The starting design was a 63-residue minibinder aimed at a DOD-type homing endonuclease domain-containing protein from an unclassified Streptomyces.

Target: MKALTIRQPHAYLAGVLRGDGWLNNDLCLRVADRDFAETFAAAIRDGYNCTAKVNVDERGYFLVRRHSAGRFEHLRTFKPGSPEEQAAWLRGYFDSEGNAQLTPRRANGARSFSRRVSFYSTNEETLRMADGHLATFGLTTRRCTFKPSKGHLGTLPVHELALRSSKQQYSTFAELVGSSIERKRNTLALIAASYCDDMSAVRREMQARGVATRIARRDAGGAY

Starting binder: RRLDDDLDIRFRGAKIRFFRRRGRRYALVRFKNPDGDYMAFLYRFDPRAGEWRFRRVIPNVDD

Folding the sequences together gives this model.
């Protein structure tokens, strides 16, 4: 497993904190993807000149926990100040809350793929921040809100911020933001490549990766 | 606000699967997204609040 080098580690960590990361007395991440956890730990080491390591818990999840009273507090209100920081923040947030999906069509003859690159949150302000950073790179988006019906699951709507669908949109996002998670990075690449005449090659690669994804889901406990 | 993009999770064939993991209760709510593809919202129960809290999206779930 390889950690990707993050050139803007404070921005990256701030983005992760908007999603899967948390900060109390410790800066923490607990995830199913080792490459995500290793990138998080490396960002701590590079950004604060301190130790950080990935531990594996009893169910195979990857945990990073770094204690430091006060050292990380600035991340709670971190605001990216450059395009490089905005891209790193977006990657950290995408690694946490982002989704890349390429689905073969089931309908007759129209489109061969459904494509989606998106962020999900109950926190609209975080999505507005992400949208603003995406705009720096000329990326445009659309919004969708998923309201739960009356009942037993959650009272807060889930908001979606999705890239408007085009080859240029997906290629730009994959190039300038991307993902530290190999699984997500590979899907982003397939989405961009799916705008080609040889869709059979894309479908074959998706099938091969589908087997790998199914194995990883079993190791991480299925739906989570 | 306009609700033309809104989706009522519980109304049109949404299926819910409950399970436990490391002593925590989860619910997986599968539904058909606006593109006609299945995806799921994962919820975790917060016993202090007495509420289910949204955690993440799971793409490409089987029907």
């Amino acid at each position: 497993m390889k950690a990707l080098t993050i050139r803007q580690p404070h921005a990256y960590l701030a983005g992760v904190l908007r999603g899967d990361g948390w900060l109390n007395n410790d800066l923490c991440l607990r995830v199913a993807d080792r490459d995500f956890a290793e990138t998080f730990a490396a960002a701590i080491r590079d950004g604060y000149n301190c130790t950080a390591k990935v531990n594996v818990d009893e169910r195979g999840y990857f945990l990073v926990r770094r204690h430091s009273a006060g050292r990380f507090e600035h991340l709670r209100t971190f605001k990216p100040g450059s395009p490089e920081e905005q891209a790193a923040w977006l990657r950290g947030y995408f690694d946490s809350e982002g989704n890349a999906q390429l689905t073969p069509r089931r309908a007759n003859g129209a489109r061969s793929f459904s494509r989606r690159v998106s962020f999900y949150s109950t926190n609209e302000e975080t999505l507005r921040m992400a949208d603003g950073h995406l705009a720096t790179f000329g990326l445009t988006t659309r919004r969708c809100t998923f309201k739960p019906s009356k009942g037993h699951l959650g009272t807060l709507p889930v908001h979606e911020l999705a890239l408007r669908s085009s080859k240029q949109q997906y290629s730009t996002f994959a190039e300038l933001v991307g993902s530290s998670i190999e699984r997500k990075r590979n899907t982003l690449a397939l989405i961009a490549a799916s705008y080609c005449d040889d869709m059979s090659a894309v479908r074959r690669e998706m099938q091969a990766r589908g087997v790998a994804t199914r194995i990883a889901r079993r190791d991480a406990g299925g739906a989570y | 606000r306009r609700l033309d993009d809104d989706l009522d999770i519980r109304f049109r064939g949404a299926k819910i699967r409950f399970f436990r993991r490391r002593g925590r209760r989860y619910a997986l709510v599968r539904f058909k997204n606006p593109d006609g593809d299945y995806m799921a919202f994962l919820y975790r129960f917060d016993p202090r609040a007495g509420e289910w809290r949204f955690r993440r999206v799971i793409p490409n779930v089987d029907d």

The binder's first strand lay along the target's, with L7 and I9 making backbone hydrogen bonds to target T145 and K147. Binder F31, F41 and F54 covered a patch formed by target Y120, F146 and V158, while I16 and W52 rested against the target loop at L153. All structures and binding outcomes here were computed, with nothing measured.

## Mutant 1: F11L/M39Q

F11L/M39Q outperformed the start in silico and became the best design so far. Binder F11 had made no lasting contact, whereas leucine packed on target F146 and formed backbone hydrogen bonds to K147 and S149, extending the strand pairing. Binder M39 had simply leaned on target Y120; glutamine's amide allowed hydrogen bonds to both Y120 and Q101. Either mutation could have helped.

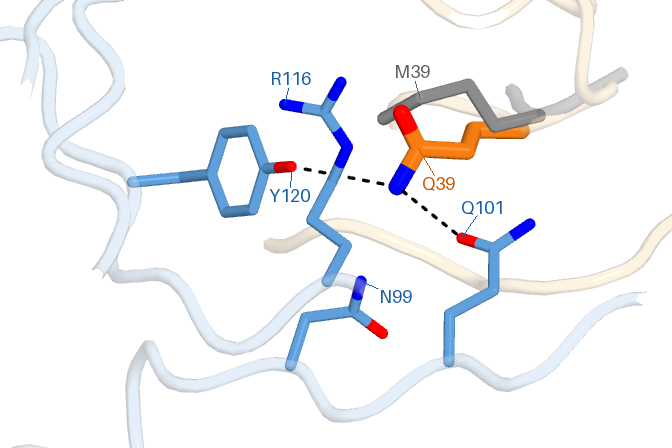
M39Q, with the old side chain in gray, the new one in orange, and target N99, Q101, R116 and Y120 in blue. Each close-up shows one of several predicted models, with close polar atoms joined by dashes; the text counts only contacts that most of the models share.

## Mutant 2: D5E/Y43I

D5E/Y43I came out behind in the prediction. Binder D5 had made a salt bridge to target R164 and a backbone hydrogen bond to R143, but the longer glutamate only grazed R143. Binder I43 packed on target L153 and T155, where tyrosine had made only light contact, apparently without making up for the loss.

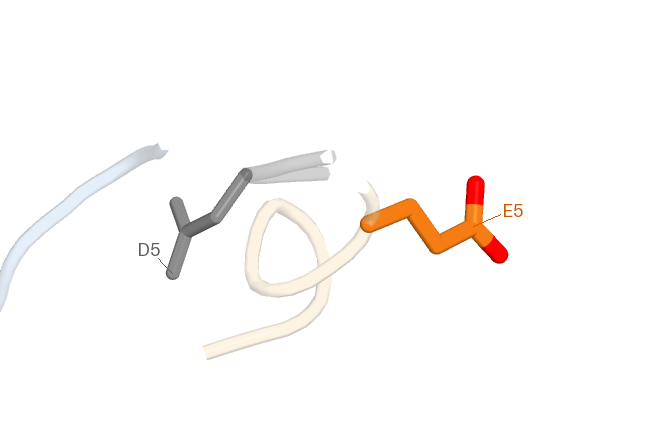
D5E, with the old binder laid onto the new pose and no target residue near enough to draw.

## Mutant 3: I9T/G36P

I9T/G36P was predicted to impair binding severely, and no reliable pose emerged. Binder I9 had packed on target C144 and F146, and G36 had made a backbone hydrogen bond to target R105. Threonine offers less hydrophobic surface, and proline constrains the backbone and lacks an amide hydrogen, so both were plausible causes.

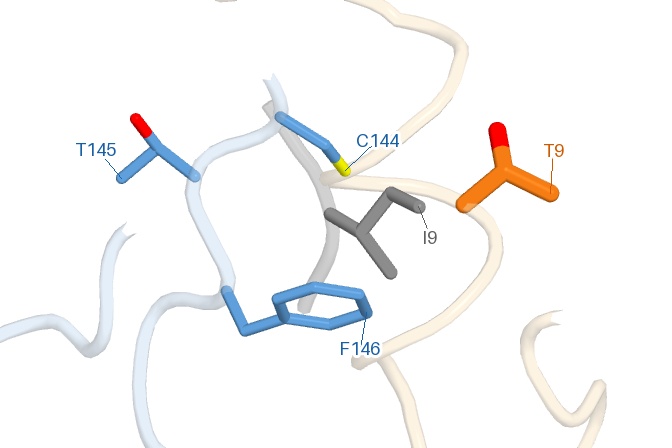
I9T laid onto the earlier pose, beside target C144, T145 and F146.

## Mutant 4: R17E/F54N

With R17E/F54N, the design was far less likely to bind, by the model, which could not place it confidently. Binder R17 had no stable contact, while F54 had covered target Y120, T122 and V158. Trading that ring for a small polar group seemed the likelier cause, though the charge reversal might have disturbed the binder itself.

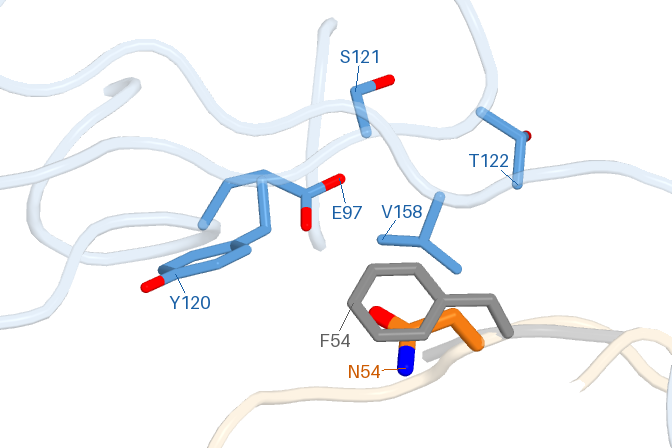
F54N laid onto the earlier pose, near target Y120, T122 and V158.

## Mutant 5: R17N/F41K

R17N/F41K also underperformed badly in silico, leaving no trustworthy pose. Binder F41 had sat against target Y120, F146 and V158, a hydrophobic setting where burying lysine's charge would probably be costly. Binder R17 had changed again, however, so its role could not be excluded.

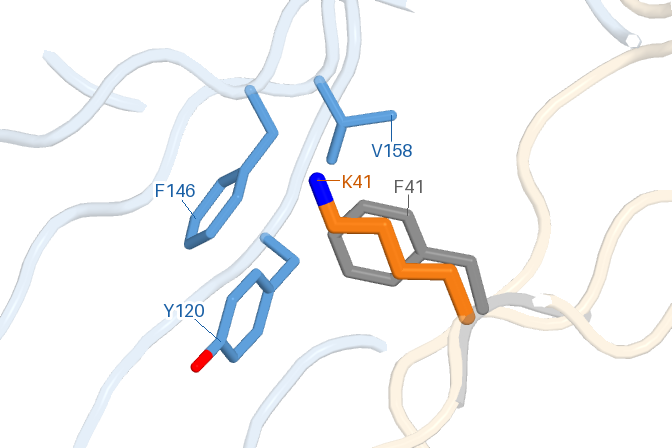
F41K laid onto the earlier pose, facing target Y120, F146 and V158.

## Mutant 6: F19M/D37E

F19M/D37E left predicted binding about unchanged and was not kept. Methionine at binder position 19 packed on target Y224, as phenylalanine had. Binder E37 retained aspartate's contacts with target T103 and S114 and switched its salt bridge from R105 to R116, seemingly an even trade.

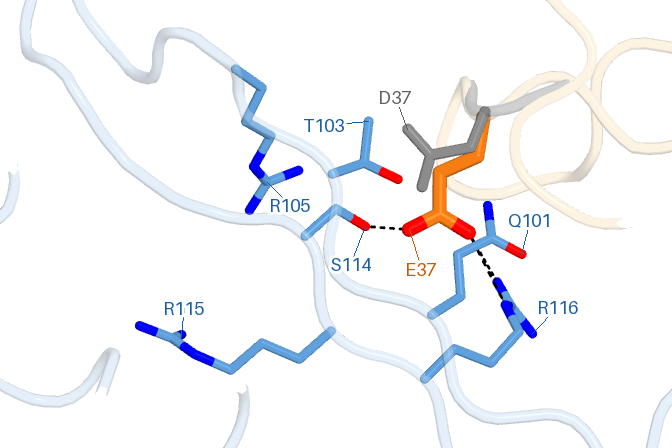
D37E among target T103, R105, S114 and R116.

## Mutant 7: R22H/F54Y

R22H/F54Y was predicted to improve binding and became the best design so far. Binder R22 had packed on target R59 and Y61. Histidine kept the R59 contact and, being mostly neutral, may have eased repulsion between like charges. Binder Y54 covered target Y120, T122 and V158 just as phenylalanine had, so the contacts did not reveal which mutation mattered.

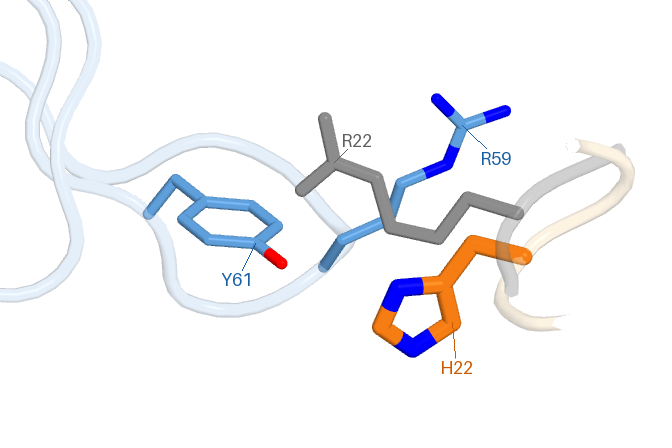
R22H beside target R59 and Y61, with the old binder laid onto the new pose.

## Mutant 8: P59Y/N60R

P59Y/N60R underperformed in silico. Binder P59 had packed on target N99 and Q101, but tyrosine held only Q101. Binder N60 had hydrogen-bonded to target Q101 and T103, whereas arginine found no steady partner. Binder Q39 also lost Q101, suggesting that this polar patch suited the more compact originals.

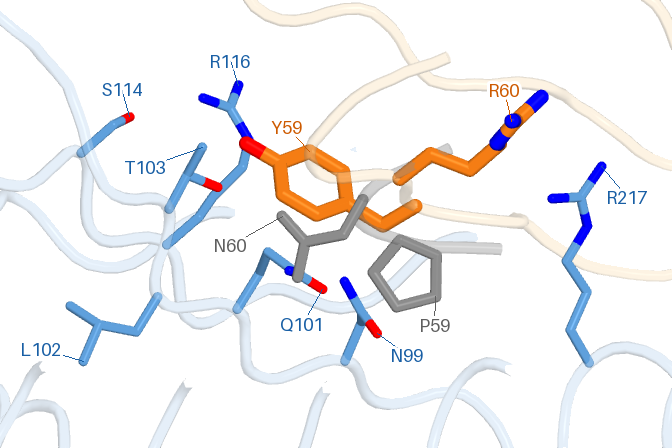
P59Y and N60R near target N99, Q101 and T103.

## Mutant 9: D5M/D37S

D5M/D37S fell far behind in the prediction. Methionine gave up binder D5's salt bridge to target R164, while binder S37 preserved aspartate's contacts with target T103 and S114. The pose shifted, and binder L7 lost its backbone pairing with target R143 and T145. Removing two acids near target arginines may have loosened the binder's register.

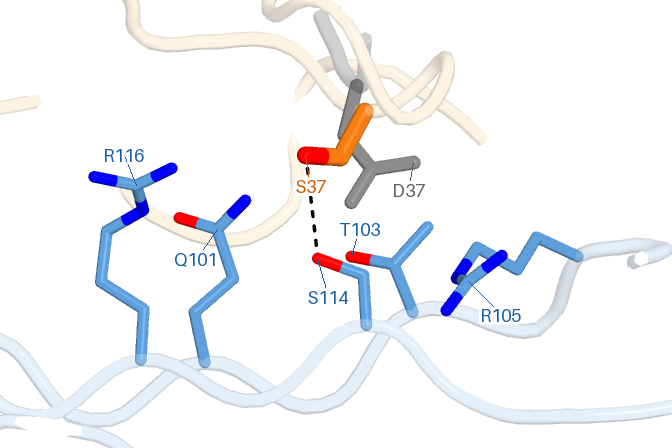
D37S with target T103, R105, S114 and R116.

## Mutant 10: F41L/Y54L

By the model, F41L/Y54L was much less likely to bind, and its pose was uncertain. The two binder rings had together covered target Y120, T122, F146 and V158. Leucines kept the hydrophobic character, so the patch probably needed the size or flat shape of a ring at one or both positions.

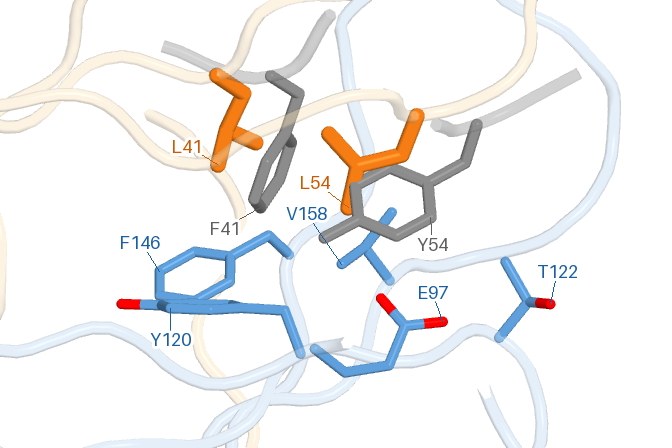
F41L and Y54L near target Y120, T122, F146 and V158.

## Mutant 11: L11F/F18Y

L11F/F18Y was predicted to impair binding. Back at binder position 11, phenylalanine touched target F146 but lacked leucine's backbone hydrogen bonds to K147 and S149. Binder Y18 lost the packing that F18 had made on target H152 and L153. The result fitted leucine suiting the strand pairing better, without isolating it.

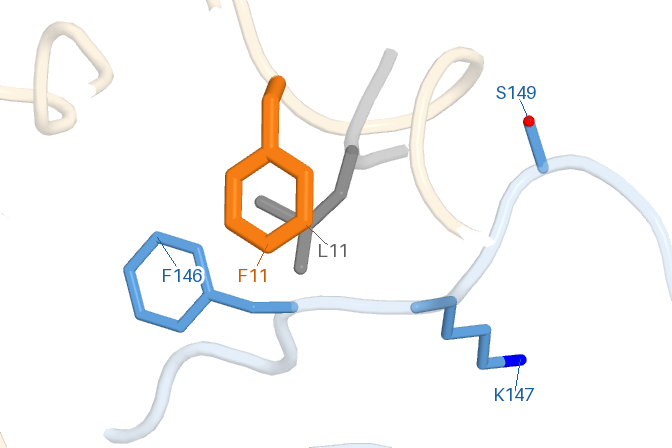
L11F beside target F146, K147 and S149.

## Mutant 12: D5W/R30W

D5W/R30W came out behind in the prediction. Binder W5 packed on target C144 but sacrificed the R164 salt bridge, and binder position 30 had no steady contact before or after. Glutamate, methionine and tryptophan at position 5 had now each lost that bridge in a design predicted to be weaker, though always alongside another mutation.

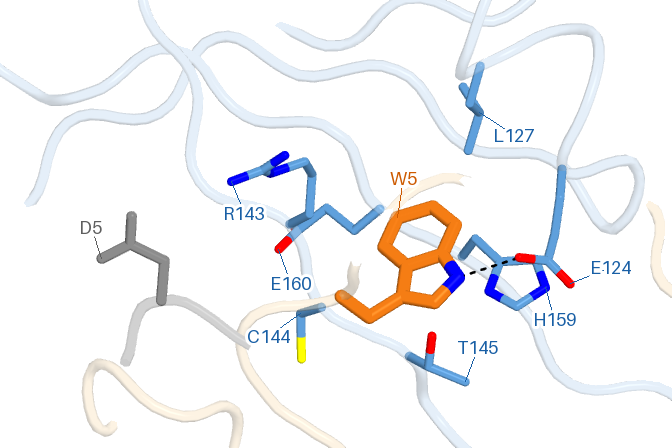
D5W near target R143, C144 and T145, with the old binder laid onto the new pose.

## Mutant 13: D8T/R10D

D8T/R10D outperformed the best design so far in silico and replaced it. Binder T8 still packed on target K147 but lost aspartate's salt bridge, and binder D10, like R10, only brushed that lysine. The contacts explained little. Threonine's preference for strands may have helped, as may replacing a positive charge near K147.

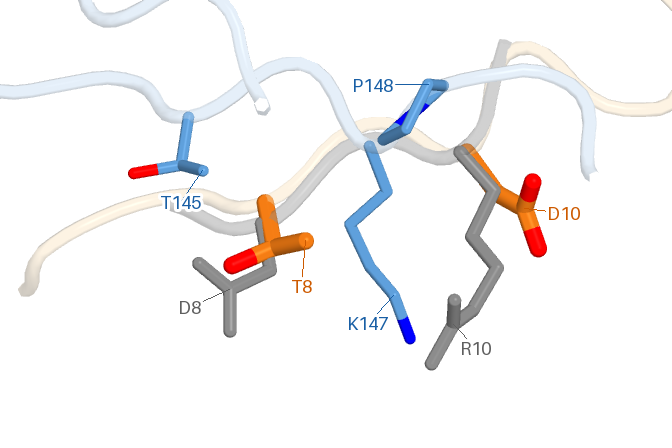
D8T and R10D beside target T145, K147 and P148.

## Mutant 14: I9S/N60R

I9S/N60R was less likely to bind, by the model. Binder S9 kept the backbone hydrogen bonds and target F146 contact but lost C144. Binder R60 again lacked asparagine's hydrogen bonds to target Q101 and T103. Since serine allowed a pose, polarity at position 9 seemed insufficient to explain the I9T/G36P result.

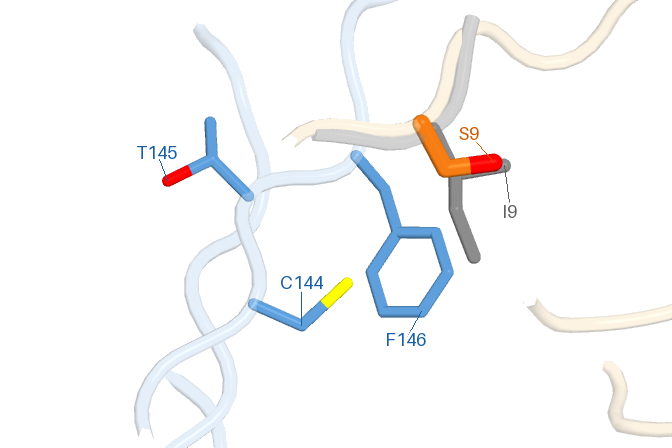
I9S beside target C144, T145 and F146.

## Mutant 15: I9W/Y54K

The prediction put I9W/Y54K behind, with a shifted pose. Like serine, tryptophan at binder position 9 kept the strand pairing and target F146 but lost C144, suggesting that isoleucine's shape mattered. Binder K54 still touched target V158 and gained a salt bridge to E97, but gave up tyrosine's packing on T122.

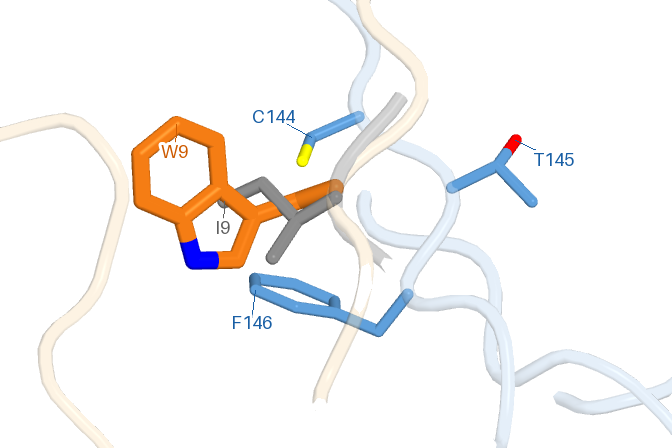
I9W against target C144, T145 and F146.

## Mutant 16: W52K/D63I

W52K/D63I was predicted to impair binding sharply. Binder W52 had packed on target L153, whereas lysine made no lasting contact, and the pose moved. Binder position 63 had no steady contact with either side chain, making the lost tryptophan the likelier cause.

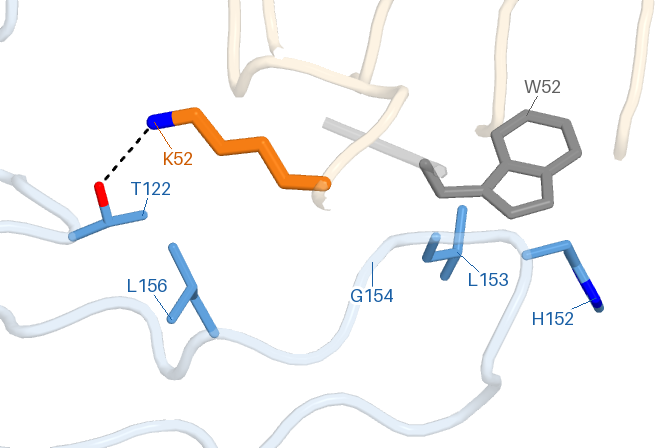
W52K near target H152, L153 and G154.

## Mutant 17: R12L/D35E

R12L/D35E underperformed in silico. Binder L12 removed a positive charge near target K150 but only skimmed that loop, and binder E35 kept aspartate's salt bridge to target R116. Elsewhere, binder P34 lost its packing on R116 and H22 its hydrogen bond to target R59. The mutated residues' own contacts did not explain the decline.

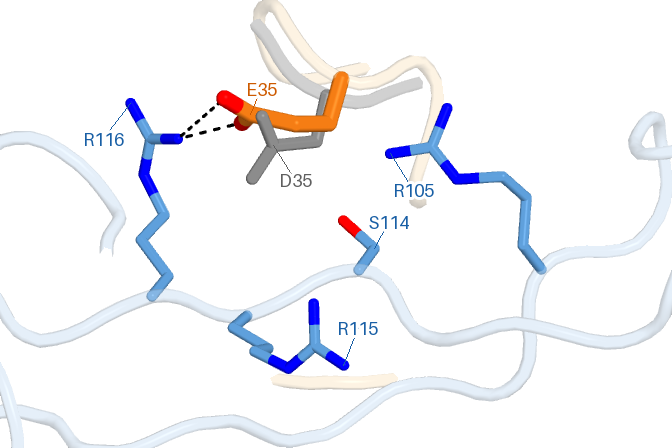
D35E near target R105, S114 and R116.

## What the target wants

The best design overall was mutant 13, carrying D8T/R10D/F11L/R22H/M39Q/F54Y. It came out far ahead of the start in the prediction, with a confidently modelled interface.

Final binder: RRLDDDLTIDLRGAKIRFFRRHGRRYALVRFKNPDGDYQAFLYRFDPRAGEWRYRRVIPNVDD

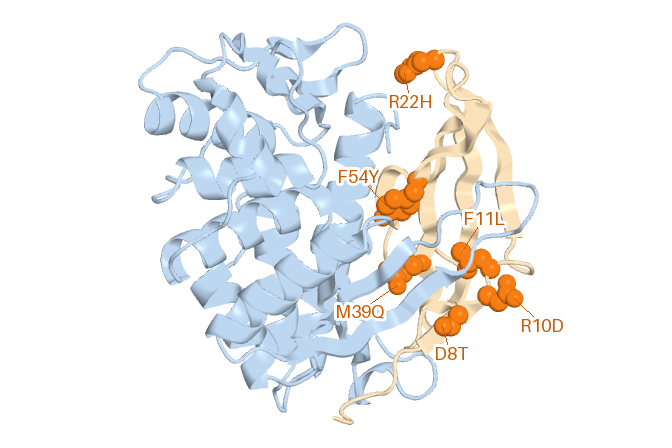
The final complex, with the target in pale blue, the binder in pale orange and side chains that differ from the start as orange spheres.

Because mutations came in pairs, preferences at single positions remained inferences. The predictions favored a binder strand paired along target R143 to S149, using L7, isoleucine at 9 to reach both C144 and F146, and leucine at 11. They also favored aromatic rings at binder positions 41 and 54 over target Y120, T122, F146 and V158, and tryptophan at 52 against target L153.

Around that core, the favored binder residues were mostly compact and polar: Q39 by target Y120 and Q101, N60 by Q101 and T103 with P59 alongside, aspartate at 5 and 35, and an acid at 37, near the target's arginines. T8, D10 and H22 accompanied predicted gains on less direct evidence.

The predictions argued against shrinking or charging the core aromatics, placing arginine at binder position 60, and disturbing the strand pairing. Even a new salt bridge or a bulkier hydrophobic residue was no assurance of better predicted binding when it cost existing contacts.